Sequence variation in a minibinder directed at ribosomal protein uS15

The target is small ribosomal subunit protein uS15 from Methanocorpusculum labreanum.

Target sequence: MARMHARRRGIASSVRPYRKEVPAWSNSDVKEIEGKIVELRKAGLTCAQIGLVLRDKHGVPNVKLATGKRINAIVRENDLDTDIPEDLRNLMHKALMMRKHLEQNRKDLHNKRQLQLTEAKVRRLVKYYVGTKRLPLGWVYKPETAEILLSR

Starting binder sequence: GLREEIRRFMRRNFRGFRREINRDMGYSPEEFEEKFDEFIENFVDLFLRDPDRAIRIMIEVLQ

Modelled complex:
Amino acid sequence: MARMHARRRGIASSVRPYRKEVPAWSNSDVKEIEGKIVELRKAGLTCAQIGLVLRDKHGVPNVKLATGKRINAIVRENDLDTDIPEDLRNLMHKALMMRKHLEQNRKDLHNKRQLQLTEAKVRRLVKYYVGTKRLPLGWVYKPETAEILLSR
Amino acid sequence: GLREEIRRFMRRNFRGFRREINRDMGYSPEEFEEKFDEFIENFVDLFLRDPDRAIRIMIEVLQ
């Protein structure tokens, strides 16, 4: 009668050791940490991946203790974690693909006009969602950051 | 009643805008009507709760 360790796999519990001591962080250190978080999010990392990078490569084991804010709050304050409704997401994706095409085909006046019309629809739909509070007040469509929002 | 009159008014004013958006997404006619009905009910609820905001949204979106 031999038994069966094959069916049981220990899950490495990520026990969060609670640390009460925190190195003293200056305001410039806080801004540097927040800036690194924004940089990593723009590079496409998730909040979980950002936490690992900060711990492993930058010596910041607990962002909340160091900055007073969680990583996801910092990302959200910089408009890099907004949940985009499906119809708006699809329109923004269409507009971004048209922009990429036009970078390679600058003489395509039909697609240039179609991009202008599509981005106008994007901005009208953003006004709708901001008005209904589905998106934060003051949220705007920005092509340069839209790809990051759509990749989440 | 009043809700039905508001619904009819909102459907008339928003149909073109929503049809343009949904055409880009490739919805079937049945999918469009389902999503349009949901959109209208949510907006009618907003109008009954906060008519000034609903009217402002209509002006900003339908221009």

All structures and outcomes described here are predictions from a structural model, and none has been verified by experiment.

The first variant, M10A/F43Y, is predicted to strengthen binding greatly. The starting binder has no reliable placement on the target, whereas this one adopts a defined position. Tyr43, in the binder's second helix, rests against target Tyr128 and hydrogen bonds to it through its own backbone. Ala10, in the first helix, makes no lasting target contact, but its contribution cannot be separated from that of Tyr43. The variant becomes the parent sequence.

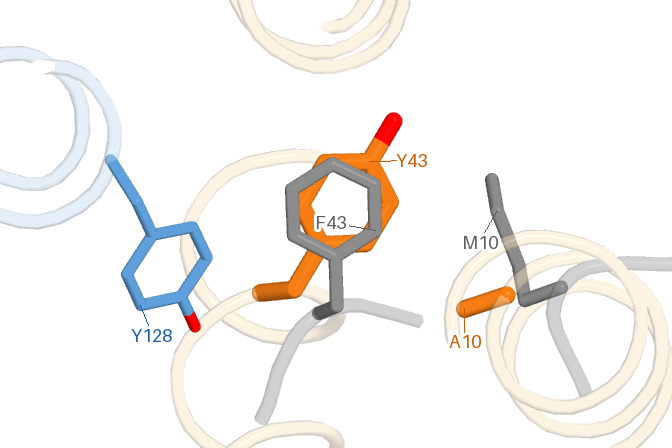
The M10A/F43Y variant with target Tyr128, showing old side chains in gray, new ones in orange and target residues in blue. Throughout, dashed lines are the polar contacts of just the one model drawn; the discussion ignores those that don't recur across predictions.

With M25I, in the first helix, the modelled interface improves substantially. Met25 touches only Asp87 of the target, while Ile25 also reaches Asn90 and Leu91, suggesting that a branched, less flexible side chain fits this patch better. Binder Tyr27 and Phe39 also settle against target Asp87 and Leu125, respectively. The mutation is carried forward.

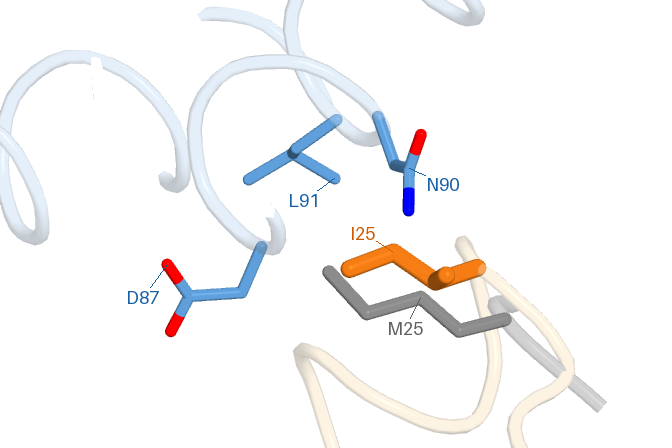
M25I with target Asp87, Asn90 and Leu91.

V61Y, in the third helix, is strongly disfavored by the calculation. Val61 lies against target Tyr128, and its backbone hydrogen bonds to target Arg124. With tyrosine the binder can no longer be placed reliably, possibly because the ring is too large for the site.

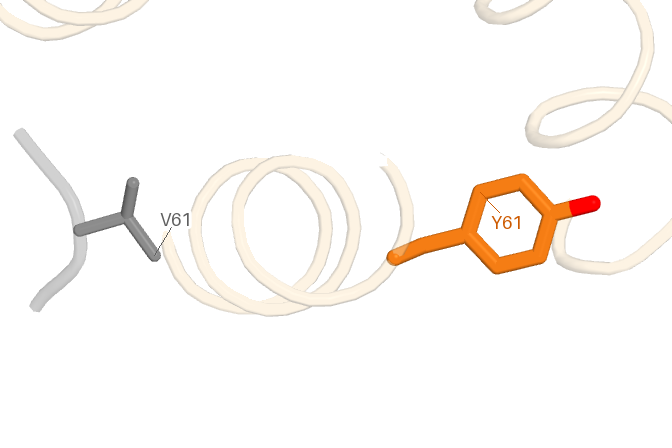
V61Y, with the parent superposed on the variant and no target residue drawn.

The pair F39K/L62Y is predicted to weaken binding greatly. In the second helix, Phe39 contacts target Leu125 and Tyr128, whereas Lys39 instead hydrogen bonds to target Tyr129. Binder Glu20 also loses its salt bridge to target Arg124. Position 62, in the third helix, only grazes that arginine in either form, so loss of the Phe39 ring is the likelier cause, although neither mutation is tested alone.

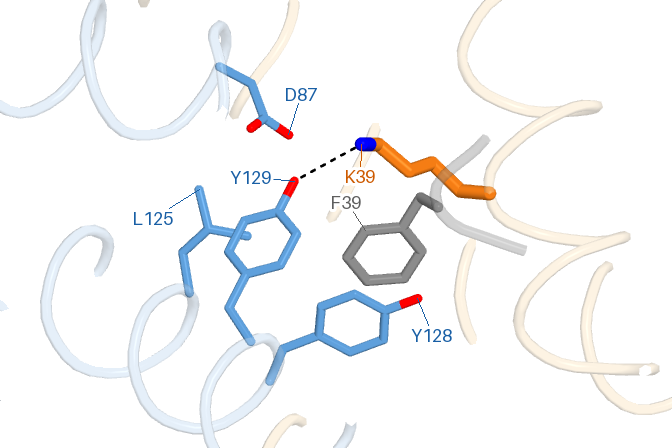
F39K with target Asp87, Leu125, Tyr128 and Tyr129.

Y27I makes the design far less likely to bind, by the model. From the loop after the first helix, Tyr27 lies against target Asp87 and hydrogen bonds to target Asn90. An isoleucine side chain has neither the same reach nor a polar group, which may be why the variant finds no dependable position.

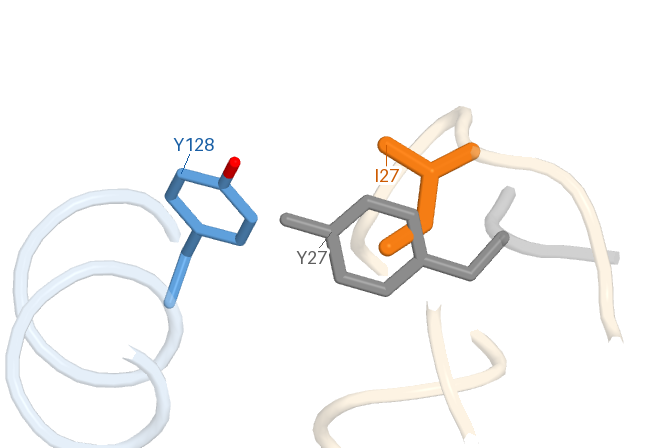
Y27I with target Tyr128, the parent superposed on the variant.

F17E/R23Q, both in the first helix, is predicted to be damaging. Phe17 covers target Arg124 and Leu125, while Glu17 forms a salt bridge with Arg124, which loses its pairing with binder Glu20. Position 23 has no persistent target contact before or after. The variant appears to give up nonpolar packing merely to exchange one salt bridge for another.

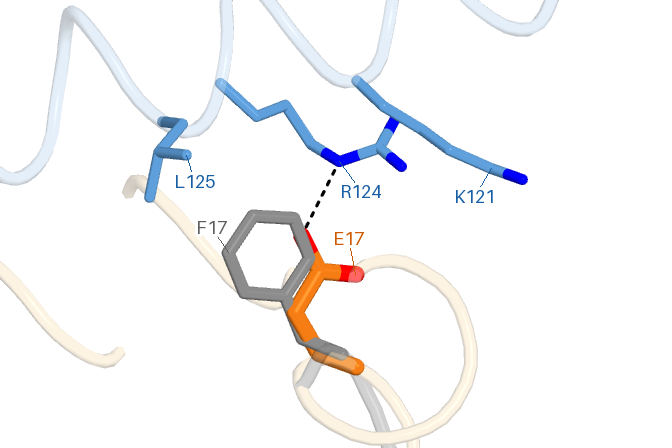
F17E with target Lys121, Arg124 and Leu125.

The modelled interface deteriorates sharply with D24E. Asp24, in the first helix, touches target Leu91 and forms salt bridges with target Lys94 and Lys121. Glutamate preserves the charge, yet no well-defined complex remains. Its extra methylene may carry the carboxylate beyond the spot that suits these lysines.

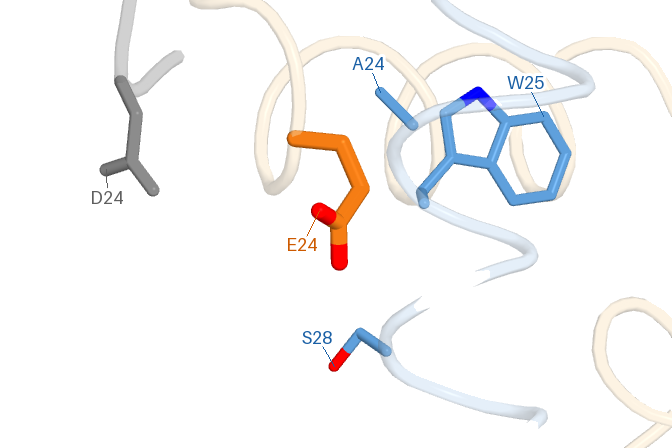
D24E with target Ala24, Trp25 and Ser28, the parent overlaid on the variant.

D24E/R53Y is also heavily disfavored by the calculation. Replacing Arg53, in the third helix, removes a positive charge near target Lys133, which could in principle relieve repulsion. The binder's placement is again uncertain, however, so Tyr53 does not rescue Glu24.

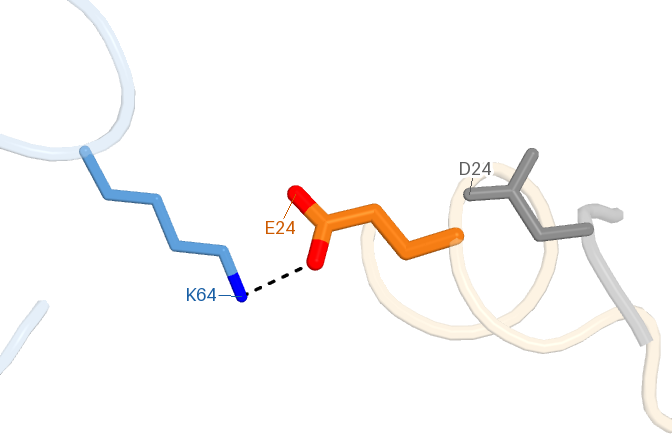
D24E in the double variant with target Lys64, the parent overlaid on the variant.

V61E is predicted to be severely damaging. The contacts of Val61 with target Arg124 and Tyr128 give way to an unresolved binding position. As neither tyrosine nor glutamate substitutes well, a compact nonpolar side chain may suit the site best. The parent sequence remains M10A/M25I/F43Y.

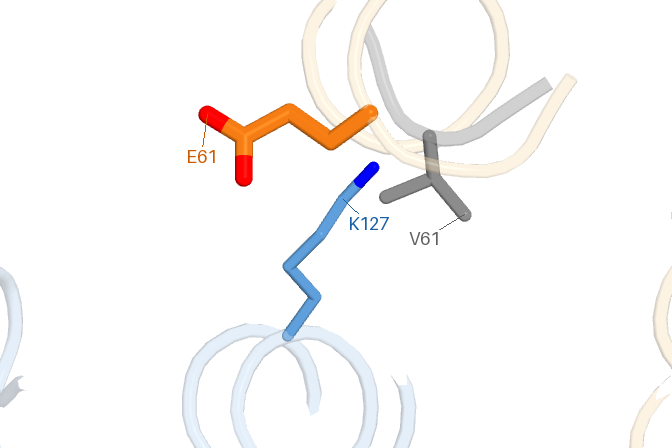
V61E with target Lys127, the parent superposed on the variant.

L46A, in the second helix, is predicted to be advantageous. Both leucine and alanine touch target Thr132, and the differences arise elsewhere. The backbone of binder Glu20 gains a hydrogen bond to target Lys121, while binder Asp24 gains one to target Thr118 and loses its backbone bond to target Lys94. The smaller side chain may let the binder seat itself differently. L46A joins the parent sequence.

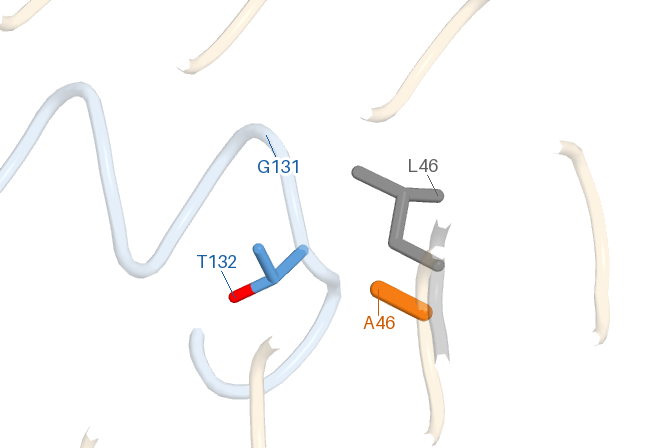
L46A with target Gly131 and Thr132.

I57T is predicted to be tolerated, with no clear gain. In the third helix, Ile57 spans target Tyr128, Gly131 and Thr132, and threonine lets go of Thr132. New contacts from binder Arg53 to target Lys133 and the backbone of target Val130 may compensate. The mutation is not retained.

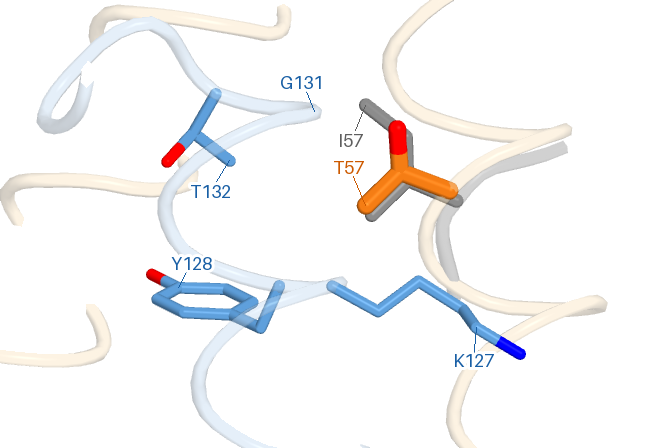
I57T with target Lys127, Tyr128, Gly131 and Thr132.

The calculation disfavors Y27T. The loop position loses its hold on target Asp87 and Asn90, and binder Ile21 parts from target Leu91. Threonine has a hydroxyl group, but probably on too short a side chain to stand in for tyrosine.

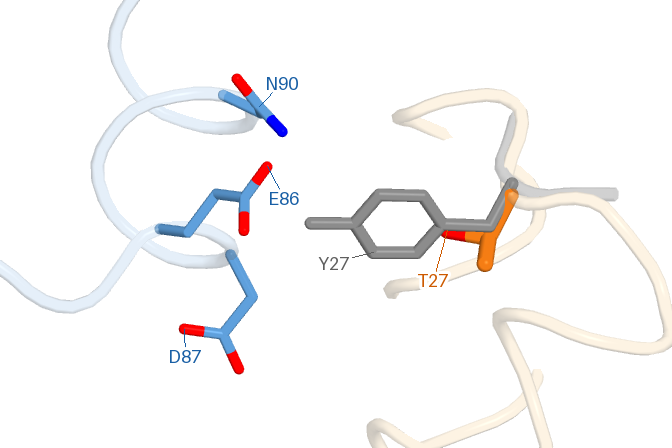
Y27T with target Glu86, Asp87 and Asn90.

By the model, Y27H/I57H is much less likely to bind. His27 keeps the hydrogen bond to target Asn90 but not the packing against Asp87. His57 hydrogen bonds to the target backbone at Lys127 and Tyr128 but leaves Thr132. These polar contacts seem not to repay the lost packing, though the effect cannot be assigned to either mutation.

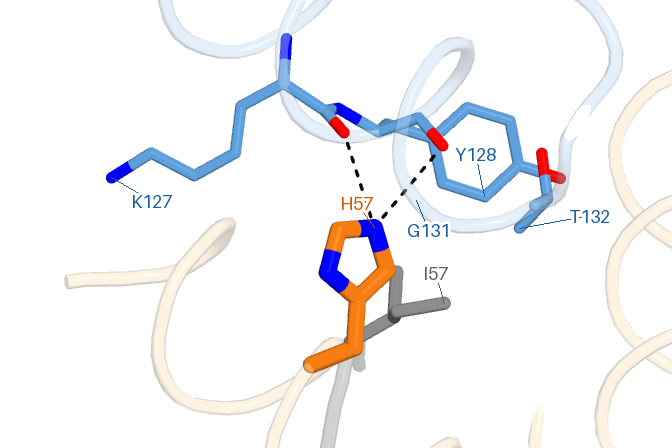
I57H with target Lys127, Tyr128, Gly131 and Thr132.

Y43N is predicted to weaken binding drastically. Where Tyr43 leans on target Tyr128, asparagine leaves the binder without a credible docking position. A small polar amide probably cannot replace the broad surface of the ring.

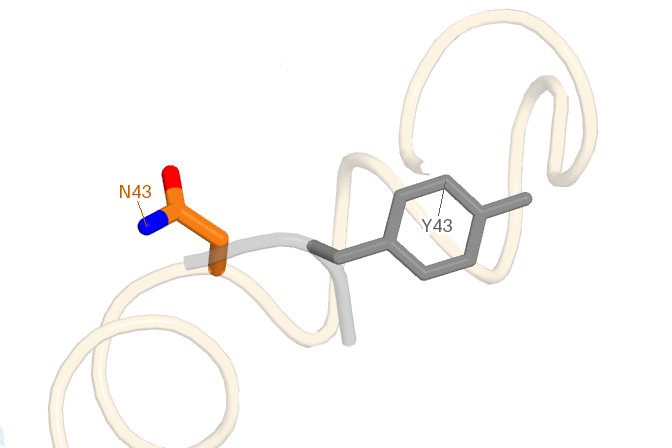
Y43N, with the parent overlaid on the variant and no target residue drawn.

N42D, in the second helix, leaves predicted binding essentially unchanged. Asn42 hydrogen bonds to target Tyr128 and Thr132, whereas Asp42 pairs with target Arg70. Binder Glu30 now meets target Leu52, and binder Arg3 approaches the like-charged target Lys64, which suggests a shifted orientation with no net benefit. The parent sequence keeps Asn42.

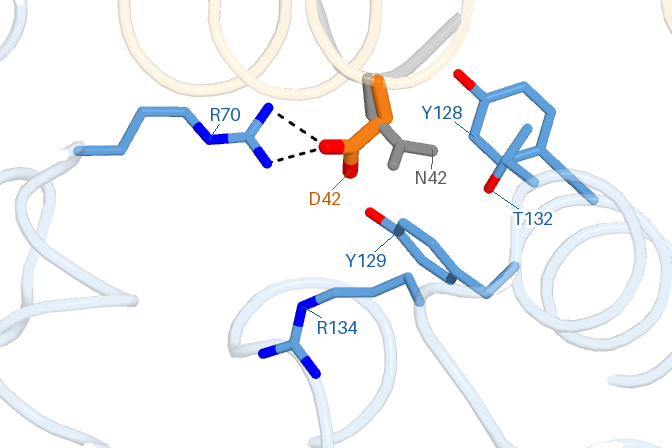
N42D with target Arg70, Tyr128, Tyr129, Thr132 and Arg134, the parent superposed on the variant.

With F17I/V61E the modelled interface deteriorates. Unlike Phe17, Ile17 misses target Leu125 and only brushes Arg124. Glu61 forms a salt bridge with that arginine but lacks valine's packing against target Lys127 and Tyr128, and binder Glu20 loses its own bridge to Arg124. Glu61 can thus be accommodated in this background, but a new ion pair again seems a poor exchange for packing.

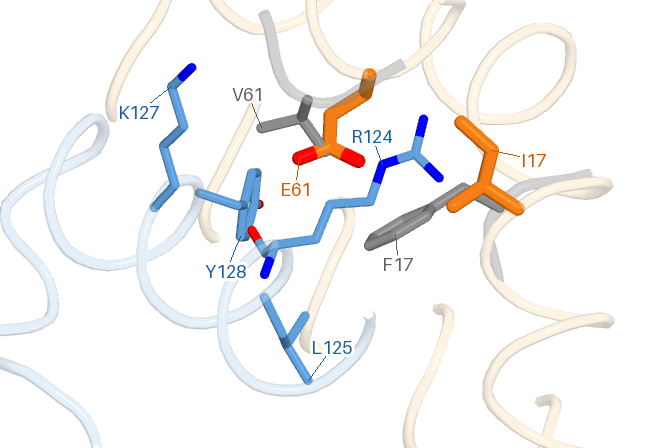
F17I/V61E with target Arg124, Leu125, Lys127 and Tyr128.

I25T is predicted to weaken binding. Threonine still meets target Asn90 and Leu91 but loses Asp87, and the polar contacts of binder Glu20 and Asp24 rearrange. Since threonine is also branched, isoleucine's advantage probably depends on its larger nonpolar surface as well as its shape.

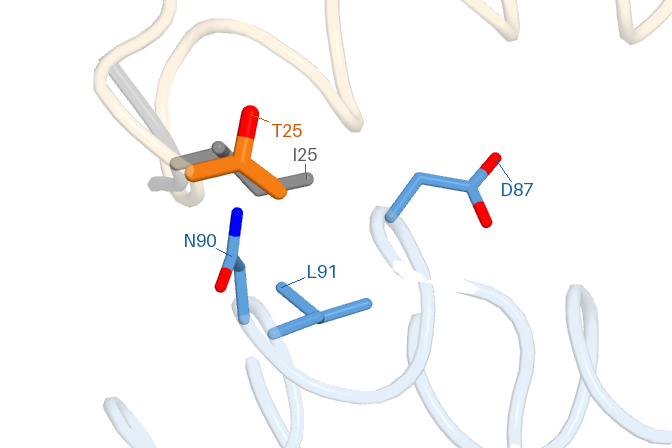
I25T with target Asp87, Asn90 and Leu91.

Y43V is disfavored by the calculation. Valine stays against target Tyr128 but loses the backbone hydrogen bond, and binder Phe14 also leaves that ring. The penalty is milder than with asparagine, consistent with a nonpolar side chain doing part of tyrosine's work.

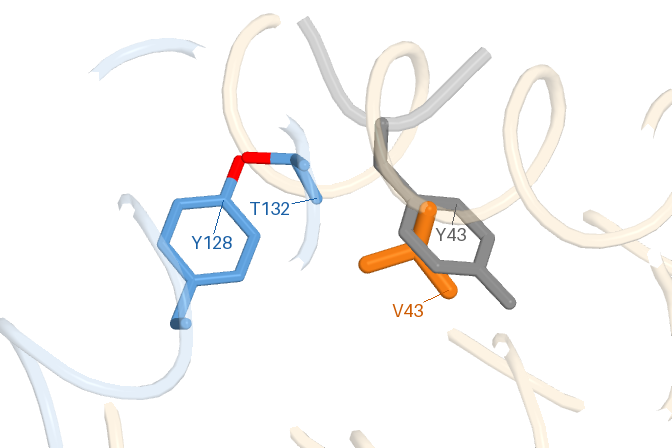
Y43V with target Tyr128 and Thr132.

K35R, in the second helix, is predicted to be neutral. Lysine and arginine each form a salt bridge with target Glu86, so either positive group appears adequate. The parent sequence is unchanged.

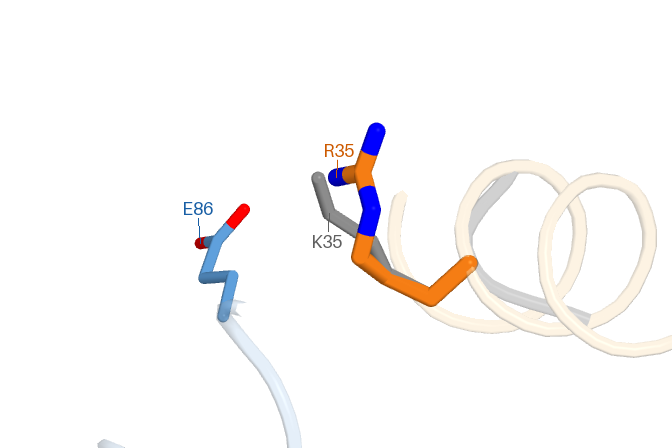
K35R with target Glu86.

The best design overall is M10A/M25I/F43Y/L46A, which has a confidently modelled interface and is predicted to be far more likely to bind than the starting design.

Final binder sequence: GLREEIRRFARRNFRGFRREINRDIGYSPEEFEEKFDEFIENYVDAFLRDPDRAIRIMIEVLQ

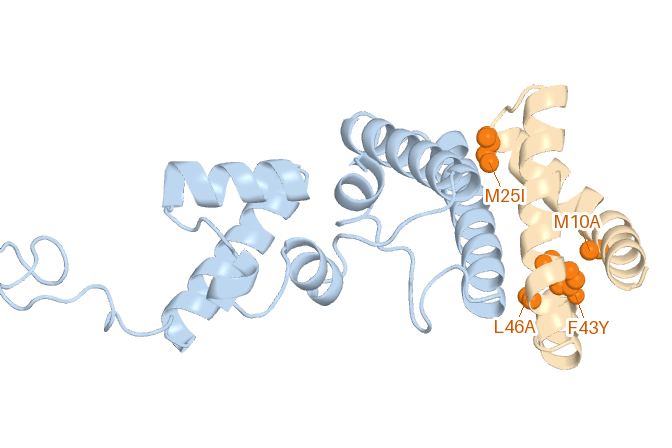
The final complex, with the target in pale blue, the binder in pale orange and the M10A/M25I/F43Y/L46A side chains as orange spheres.

The predictions favor a binder that surrounds target Tyr128 and its helical neighbors with aromatic and nonpolar side chains, here Phe14, Phe17, Phe39, Tyr43, Ile57 and Val61. Tyrosine is preferred to valine or asparagine at binder position 43, compact valine to tyrosine or glutamate at 61, and alanine to leucine at 46, beside target Thr132. Support for phenylalanine at 17 and 39 is less direct, since it comes from paired mutations. At the patch formed by target Asp87, Asn90 and Leu91, the model favors isoleucine at binder position 25 and, at 27, a tyrosine that both packs and hydrogen bonds.

Complementary charges complete the modelled interface, with binder Arg18 and Lys35 facing target Asp87 and Glu86, and binder Glu20 and Asp24 facing target Arg124 and Lys121. The short aspartate is strongly preferred to glutamate at 24, whereas K35R, N42D and I57T are each tolerated. The predictions argue against shortening the side chains at 25, 27 and 43, and against trading nonpolar packing for additional salt bridges or hydrogen bonds.